# Side-chain swaps in a nanobody against a multicopper oxidase domain

A surface that mixes nonpolar side chains with histidines, charges and exposed strand backbone poses a chemical problem: a binder must cover the greasy parts without leaving buried polar groups unpaired. The target, a multicopper oxidase domain-containing protein from the Terrabacteria group, presents such a site. All structures and effects on binding here are computed, not measured.

Target sequence: MPTRVADRLERSGLLNATVDATRTITFDDDLTVSPHAFKIDNQTFDHDRVDIRAKLGSVEEWTLVNNTDDEHPFHIHINDFIVTSINGEPVMDPHLQDTAMIPARGRVTIRQRFEDFVGKWVMHCHILGHEDLGMMATVEIVR

Starting nanobody: EVQLVESGGGLVQAGGSLRLSCVASGITLEGNFLAWYRQPPGNERDWVATIHGDITLYADSVKGRFTVSRDNAKNTLYLQMNSLEPEDTATYYCWDERNKIWGQGTLVTVSS

Folding the sequences together gives this model.
């Protein structure tokens, strides 16, 4: 039984990859406005804005920082990632996943390789109410 | 049998319009992250447009001229292409991220 996930992780080389770029991405809310705003990097989603641009073939390590009192399940549509640390503690048995819970007032570090085709994709909080209120961002993969 | 089948390509004069269709069978497109790509002759496959739920995203070269949409009842993805230019000449492919499958492509040729 593969083990499709485990086999893909070994083939990806993520466990020992050289990291080409690092980023810090913040999750915030603004409960002082109506409707409440839910933000990535202090912005709500904009259809016309590219928020992150990454190079095809590169490995990036992102620190996802949750500045809110809510847990946020982070989801990205491009490539699966591994979680390397949670609140500064290394993850001992990482696996490829497309969603990771960011603890309230905490942080998660992920690593991913952008190995599919170029184009624009989205990342977001997987809670529909937060996504609908702006907790989504556009990632463009370029050559 | 799981497949995506594109149709609606053809020869069109610059300034014209075409509507491409991508019909899915064996899978359901609703809720999926779907995209159109195109491969110009002799070149690599380039991204054109993406749809996920109500979110649509476009390559800069087609923004304002192309519209991606989906009809869940017909299990069909569409690409409306207006104000076509010779640079739009390519084989157009649809892509379903969840199932990791491509259509077979439909050729669009835009003449001056």
């Amino acid at each position: 039984m593969p083990t499709r996930v485990a086999d893909r992780l070994e083939r990806s080389g993520l466990l020992n990859a050289t990291v080409d770029a690092t980023r810090t991405i913040t999750f915030d809310d603004d409960l002082t406005v109506s409707p409440h705003a839910f933000k990535i990097d202090n912005q709500t989603f904009d259809h016309d804005r590219v928020d992150i641009r990454a190079k095809l073939g590169s490995v990036e390590e992102w620190t996802l920082v949750n500045n809110t009192d809510d847990e946020h399940p982070f989801h990205i549509h491009i490539n699966d990632f591994i979680v390397t640390s949670i609140n500064g503690e290394p993850v001992m048995d990482p696996h490829l996943q497309d969603t990771a819970m960011i603890p309230a007032r905490g942080r998660v570090t992920i690593r991913q390789r952008f190995e599919d085709f170029v184009g624009k994709w989205v990342m977001h909080c997987h809670i529909l109410g937060h996504e609908d209120l702006g907790m989504m961002a556009t990632v463009e993969i370029v050559r | 049998e799981v497949q995506l089948v594109e149709s609606g390509g053809g020869l069109v004069q610059a300034g014209g319009s075409l509507r491409l269709s991508c019909v899915a069978s064996g899978i359901t497109l609703e809720g999926n992250f779907l995209a159109w790509y195109r491969q110009p002759p002799g070149n690599e496959r380039d991204w054109v447009a993406t749809i996920h739920g109500d979110i649509t995203l476009y390559a800069d070269s087609v923004k304002g001229r192309f519209t991606v949409s989906r009809d869940n009842a017909k299990n069909t993805l569409y690409l409306q292409m207006n104000s076509l230019e010779p640079e739009d000449t390519a084989t157009y492919y649809c892509w379903d991220e969840r199932n990791k499958i491509w259509g077979q492509g439909t050729l669009v040729t835009v003449s001056s």

Numbering runs sequentially along each chain, not by an antibody scheme. Every swap is in the binder, and each mutant is compared with the baseline, the best design so far.

## Phe33 to Trp and Thr50 to Trp

Phe33 in CDR1 rests against the target's His77, Trp121 and Val122, while Thr50 in CDR2 hydrogen-bonds to the backbone of target Lys120. If tryptophan is introduced at both positions, the predicted verdict for binding is impairment. No reliable pose emerges. The larger rings may crowd the interface, but neither can be blamed individually.

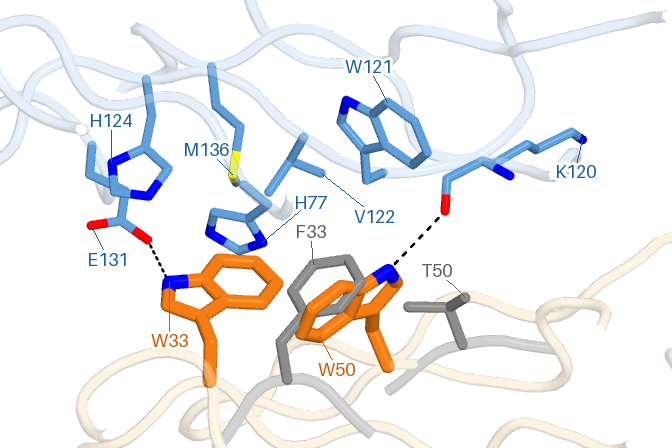
Phe33 to Trp and Thr50 to Trp, with old side chains gray, new ones orange, and target residues, including His77, Lys120 and Trp121, blue. The close-ups each come from a single predicted structure, whose polar contacts are dashed; some don't hold up in repeat predictions, and the text doesn't count them.

## Leu57 to Thr

Leu57 in CDR2 lies against target Lys120. Its swap to threonine is worth a look, because it greatly impairs predicted binding. The binder can no longer be placed with confidence. A short side chain branched at the beta carbon may fit poorly along the lysine's hydrocarbon stem.

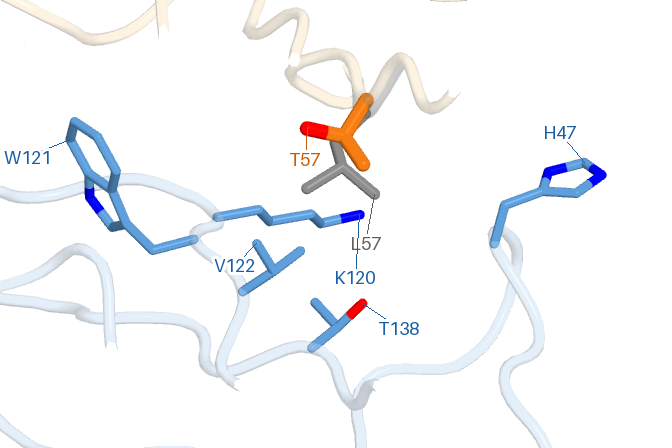
Leu57 to Thr beside target His47, Lys120 and Val122.

## Thr50 to Val and Glu97 to Arg

Thr50 bonds to the target's Lys120 backbone, and Glu97 in CDR3 hydrogen-bonds to target His77 and touches Trp121. Carrying valine and arginine in their places, the binder forms a modelled interaction far weaker than the baseline's. Its contacts are uncertain. Removing the hydroxyl, reversing the charge, or both could be responsible.

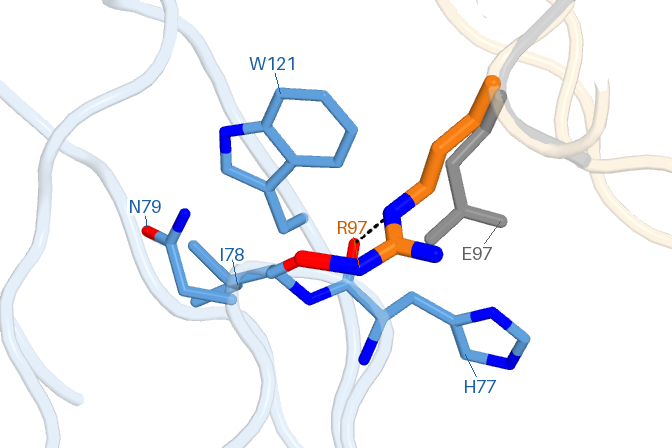
Glu97 to Arg near target His77, Ile78 and Trp121.

## Leu57 to Met and Tyr58 to Ala

Both residues meet target Lys120, Leu57 through packing and Tyr58 through a backbone hydrogen bond. Predicted binding under the swaps to methionine and alanine is roughly preserved, and the baseline stays. Met57 reaches target Lys120 and Val122, whereas Ala58 only grazes Lys120, which also loses its bonds to binder Thr50 and Asp60. The added packing may offset those losses.

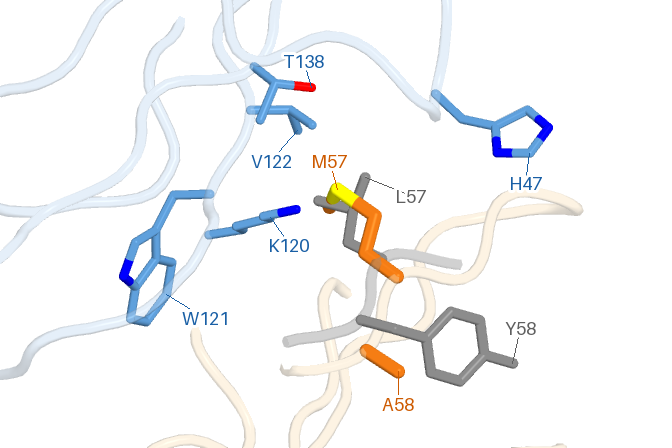
Leu57 to Met and Tyr58 to Ala beside target Lys120 and Val122.

## Ile55 to Gln

Ile55 in CDR2 nestles against the target's Phe45 and Met136. Swapping it to glutamine is expected to weaken binding. There is no dependable pose to inspect, but a polar amide is probably a poor partner for these nonpolar side chains.

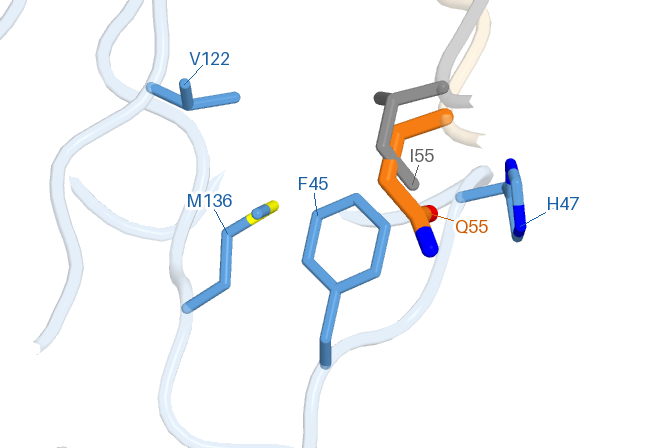
Ile55 to Gln near target Phe45 and Met136.

## Thr56 to Arg and Leu57 to Val

In CDR2, Thr56 skims target His47 and Leu57 leans on target Lys120. The thing to know about swapping them to arginine and valine is that it sharply weakens the computed interaction. The pose becomes uncertain. Valine shares threonine's beta branch, suggesting a recurring shape problem at position 57, although the arginine may contribute.

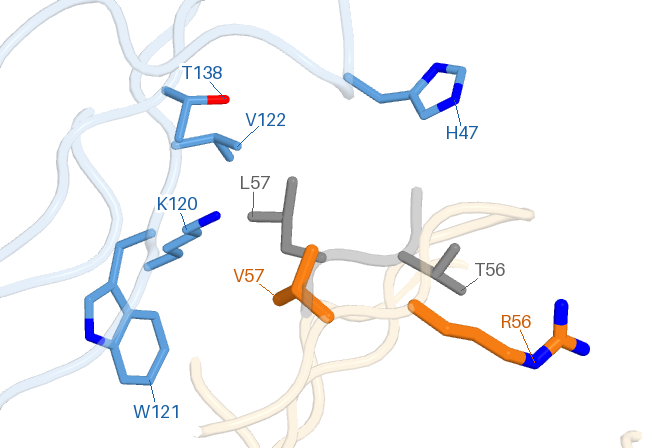
Thr56 to Arg and Leu57 to Val near target His47 and Lys120.

## Leu57 to His

Leu57 again starts against target Lys120. If histidine is introduced, the predicted verdict is essentially no change, and the swap is not kept. His57 retains that contact and hydrogen-bonds to the target's His47 backbone, while binder Asp60 and Lys63 lose their salt bridges. The position seems to accept polarity, given enough reach and no beta branch.

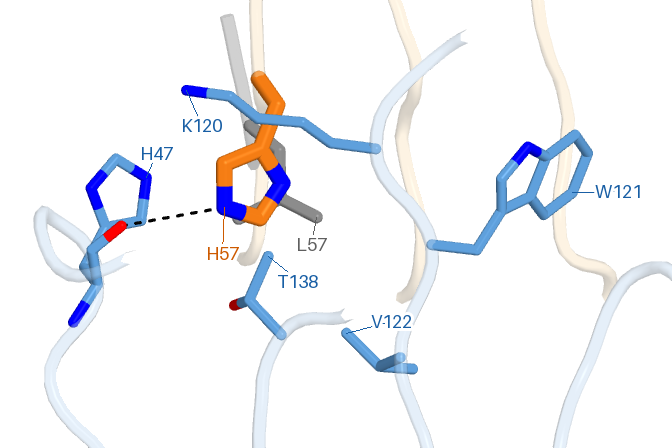
Leu57 to His beside target His47 and Lys120.

## Thr56 to Leu

Thr56 makes only glancing contact with target His47. Its swap to leucine merits a look, because it hardly moves predicted binding, so the baseline stands. Leu56 is similarly detached, which suggests that this side chain contributes little to the interface.

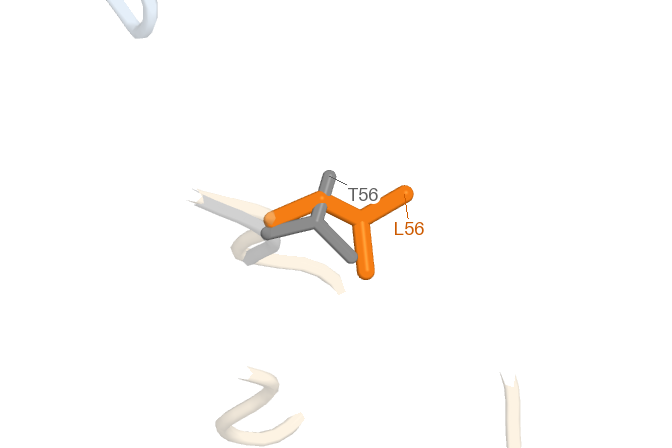
Thr56 to Leu, with no target residue near enough to draw.

## Phe33 to Asp

The Phe33 ring contacts target His77, Trp121 and Val122. Carrying aspartate there, the binder forms a modelled interaction stronger than the baseline's, and this mutant becomes the baseline. Asp33 hydrogen-bonds to target His77, and binder His52 now settles onto target Val122 and Met136, although binder Asp60 loses its salt bridge. The smaller residue plausibly gives the target's histidine a polar partner while letting CDR2 approach more closely.

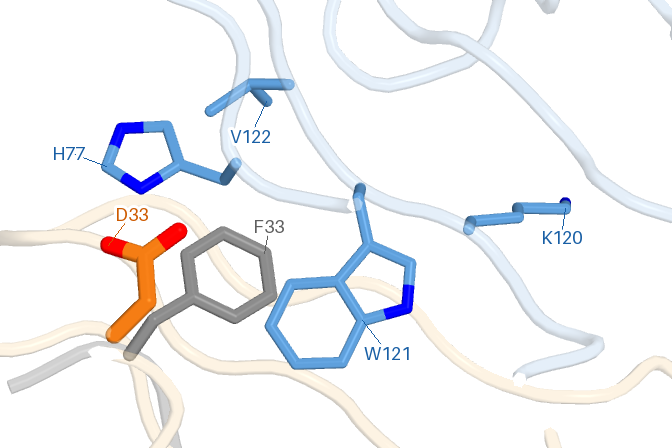
Phe33 to Asp beside target His77, Trp121 and Val122.

## Ala35 to Val

Ala35 in CDR1 touches target Trp121. Predicted binding under its swap to valine is impaired. Val35 touches the same ring, so the contacts do not explain the result.

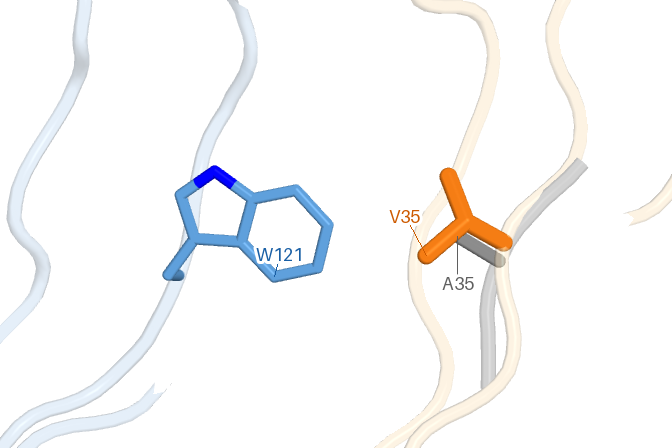
Ala35 to Val next to target Trp121.

## Asp33 to Gln and His52 to Tyr

Asp33 bonds to target His77, while His52 in CDR2 contacts target His77, Val122, His124 and Met136 and hydrogen-bonds to Glu131. Swapping them to glutamine and tyrosine is expected to weaken binding. Gln33 lies on target Trp121 and bonds to the Val122 backbone, and Tyr52 bonds to target His124 and Glu131. Both leave target His77, a loss that may outweigh the new hydrogen bonds, though their effects cannot be separated.

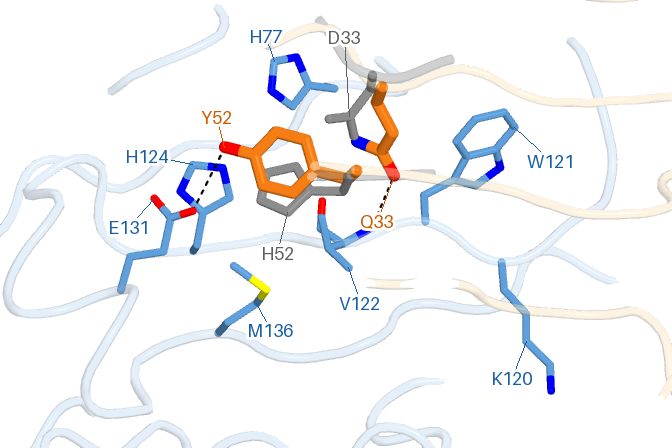
Asp33 to Gln and His52 to Tyr among target His77, Val122, His124 and Glu131.

## Trp95 to Leu

Trp95 in CDR3 presses against target Phe117 and Trp121. The thing to know about its swap to leucine is that it strengthens the computed interaction, so it is carried forward. Leu95 keeps both partners, and binder Lys100 gains a salt bridge to target Asp116 and contact with Phe117. Reduced bulk may let the loop seat more fully.

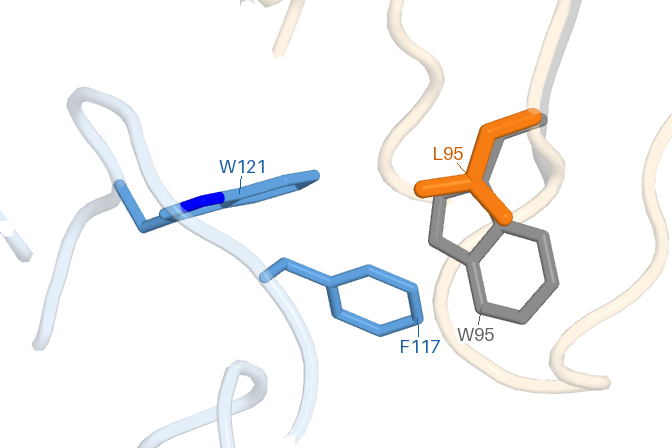
Trp95 to Leu beside target Phe117 and Trp121.

## Thr50 to Tyr

In this baseline, Thr50 bonds to the target's Lys120 backbone and touches Trp121. If tyrosine is introduced, the predicted verdict is impairment. Tyr50 still touches target Trp121 but lacks the hydrogen bond. Binder Asp33 shifts from target Trp121 to Ile78, and binder Ala35 and His52 lose some packing. The long ring probably carries its hydroxyl away from the spot that threonine's occupies.

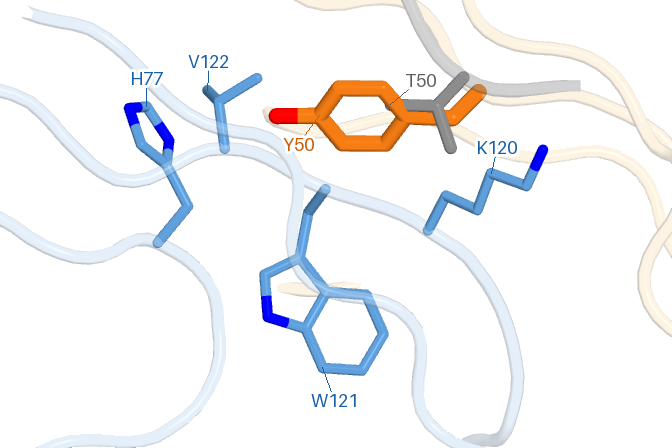
Thr50 to Tyr near target Lys120, Trp121 and Val122.

## His52 to Trp and Glu97 to Leu

His52 covers target Val122, His124 and Met136 and bonds to Glu131. Glu97 contacts target His77, Phe117 and Trp121 and bonds to the Ile78 backbone. Their swaps to tryptophan and leucine are worth a look, because together they improve predicted binding, and both enter the baseline. The hydrogen bonds disappear, but Trp52 extends its packing to target His77, and Leu97 sits among target Ile78, Phe117 and Trp121. Better nonpolar burial is a likely reason, with neither swap's share isolated.

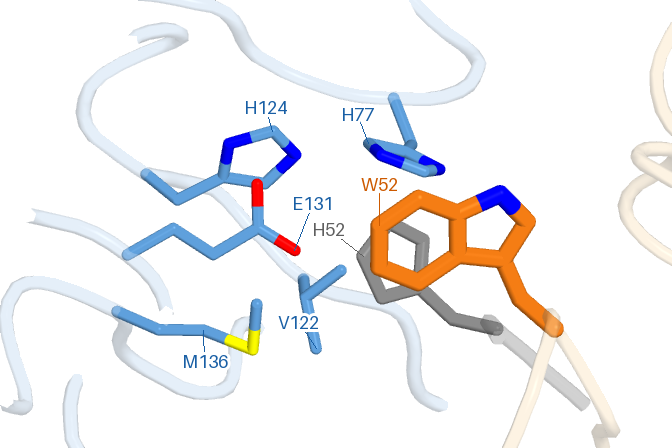
His52 to Trp among target His77, Val122, His124 and Met136.

## Trp52 to Phe

Trp52 spans target His77, Val122, His124 and Met136. Carrying phenylalanine instead, the binder forms a modelled interaction weaker than the baseline's. Phe52 trades target His124 and Met136 for Ile78 and Trp121, while binder Asp33 loses target Ile78 and binder Asp60 regains its salt bridge. The smaller ring apparently cannot bridge the same patch as the indole.

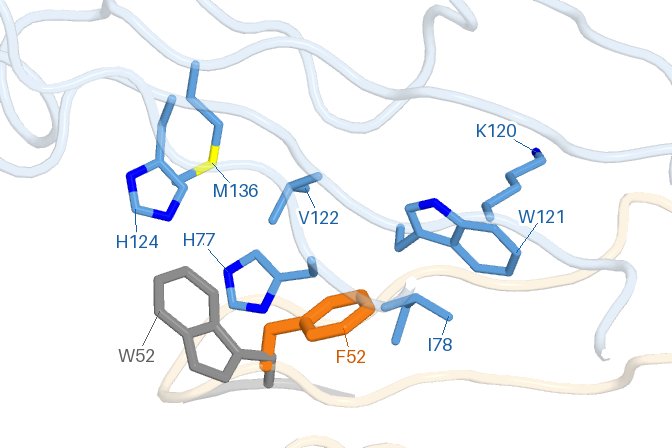
Trp52 to Phe among target His77, Ile78, Trp121, His124 and Met136.

## The resulting design and what the target wants

The best design combines Phe33 to Asp, His52 to Trp, Trp95 to Leu and Glu97 to Leu. Its predicted binding is far better than the starting nanobody's, and its interface is modelled with confidence.

Final sequence: EVQLVESGGGLVQAGGSLRLSCVASGITLEGNDLAWYRQPPGNERDWVATIWGDITLYADSVKGRFTVSRDNAKNTLYLQMNSLEPEDTATYYCLDLRNKIWGQGTLVTVSS

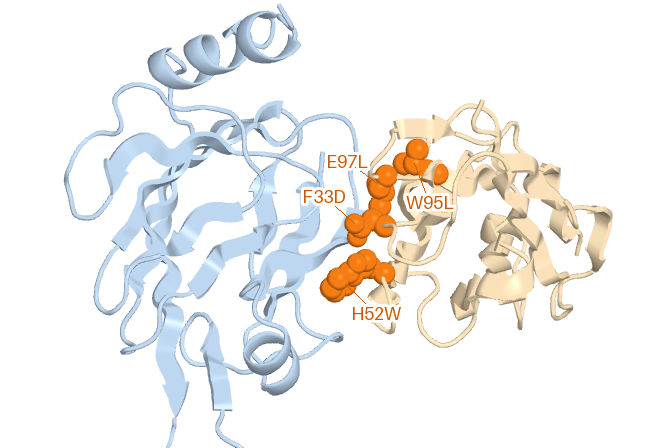
The whole final complex, with the target pale blue, the binder pale orange and side chains that differ from the start as orange spheres.

The predictions favor a small hydrogen-bond acceptor at binder position 33, facing target His77, and a broad aromatic ring at 52 reaching from that histidine to target Met136. They favor leucine at 95 beside target Phe117 and, in combination with Trp52, at 97. In CDR2 they favor threonine at 50 for its bond to the target's backbone, a nonpolar residue at 55, and leucine or a side chain of similar reach at 57. The binder's Tyr37, Trp47 and Trp102 add framework packing, and its Glu44, Lys63 and Lys100 form salt bridges, though no swap tests these positions.

The predictions disfavor short beta-branched residues at 57, glutamine at 55, valine at 35, large aromatics at 50 and shrinking Trp52 to phenylalanine. Overall, they appear to reward side chains sized to their patch more than added bulk or extra hydrogen bonds alone.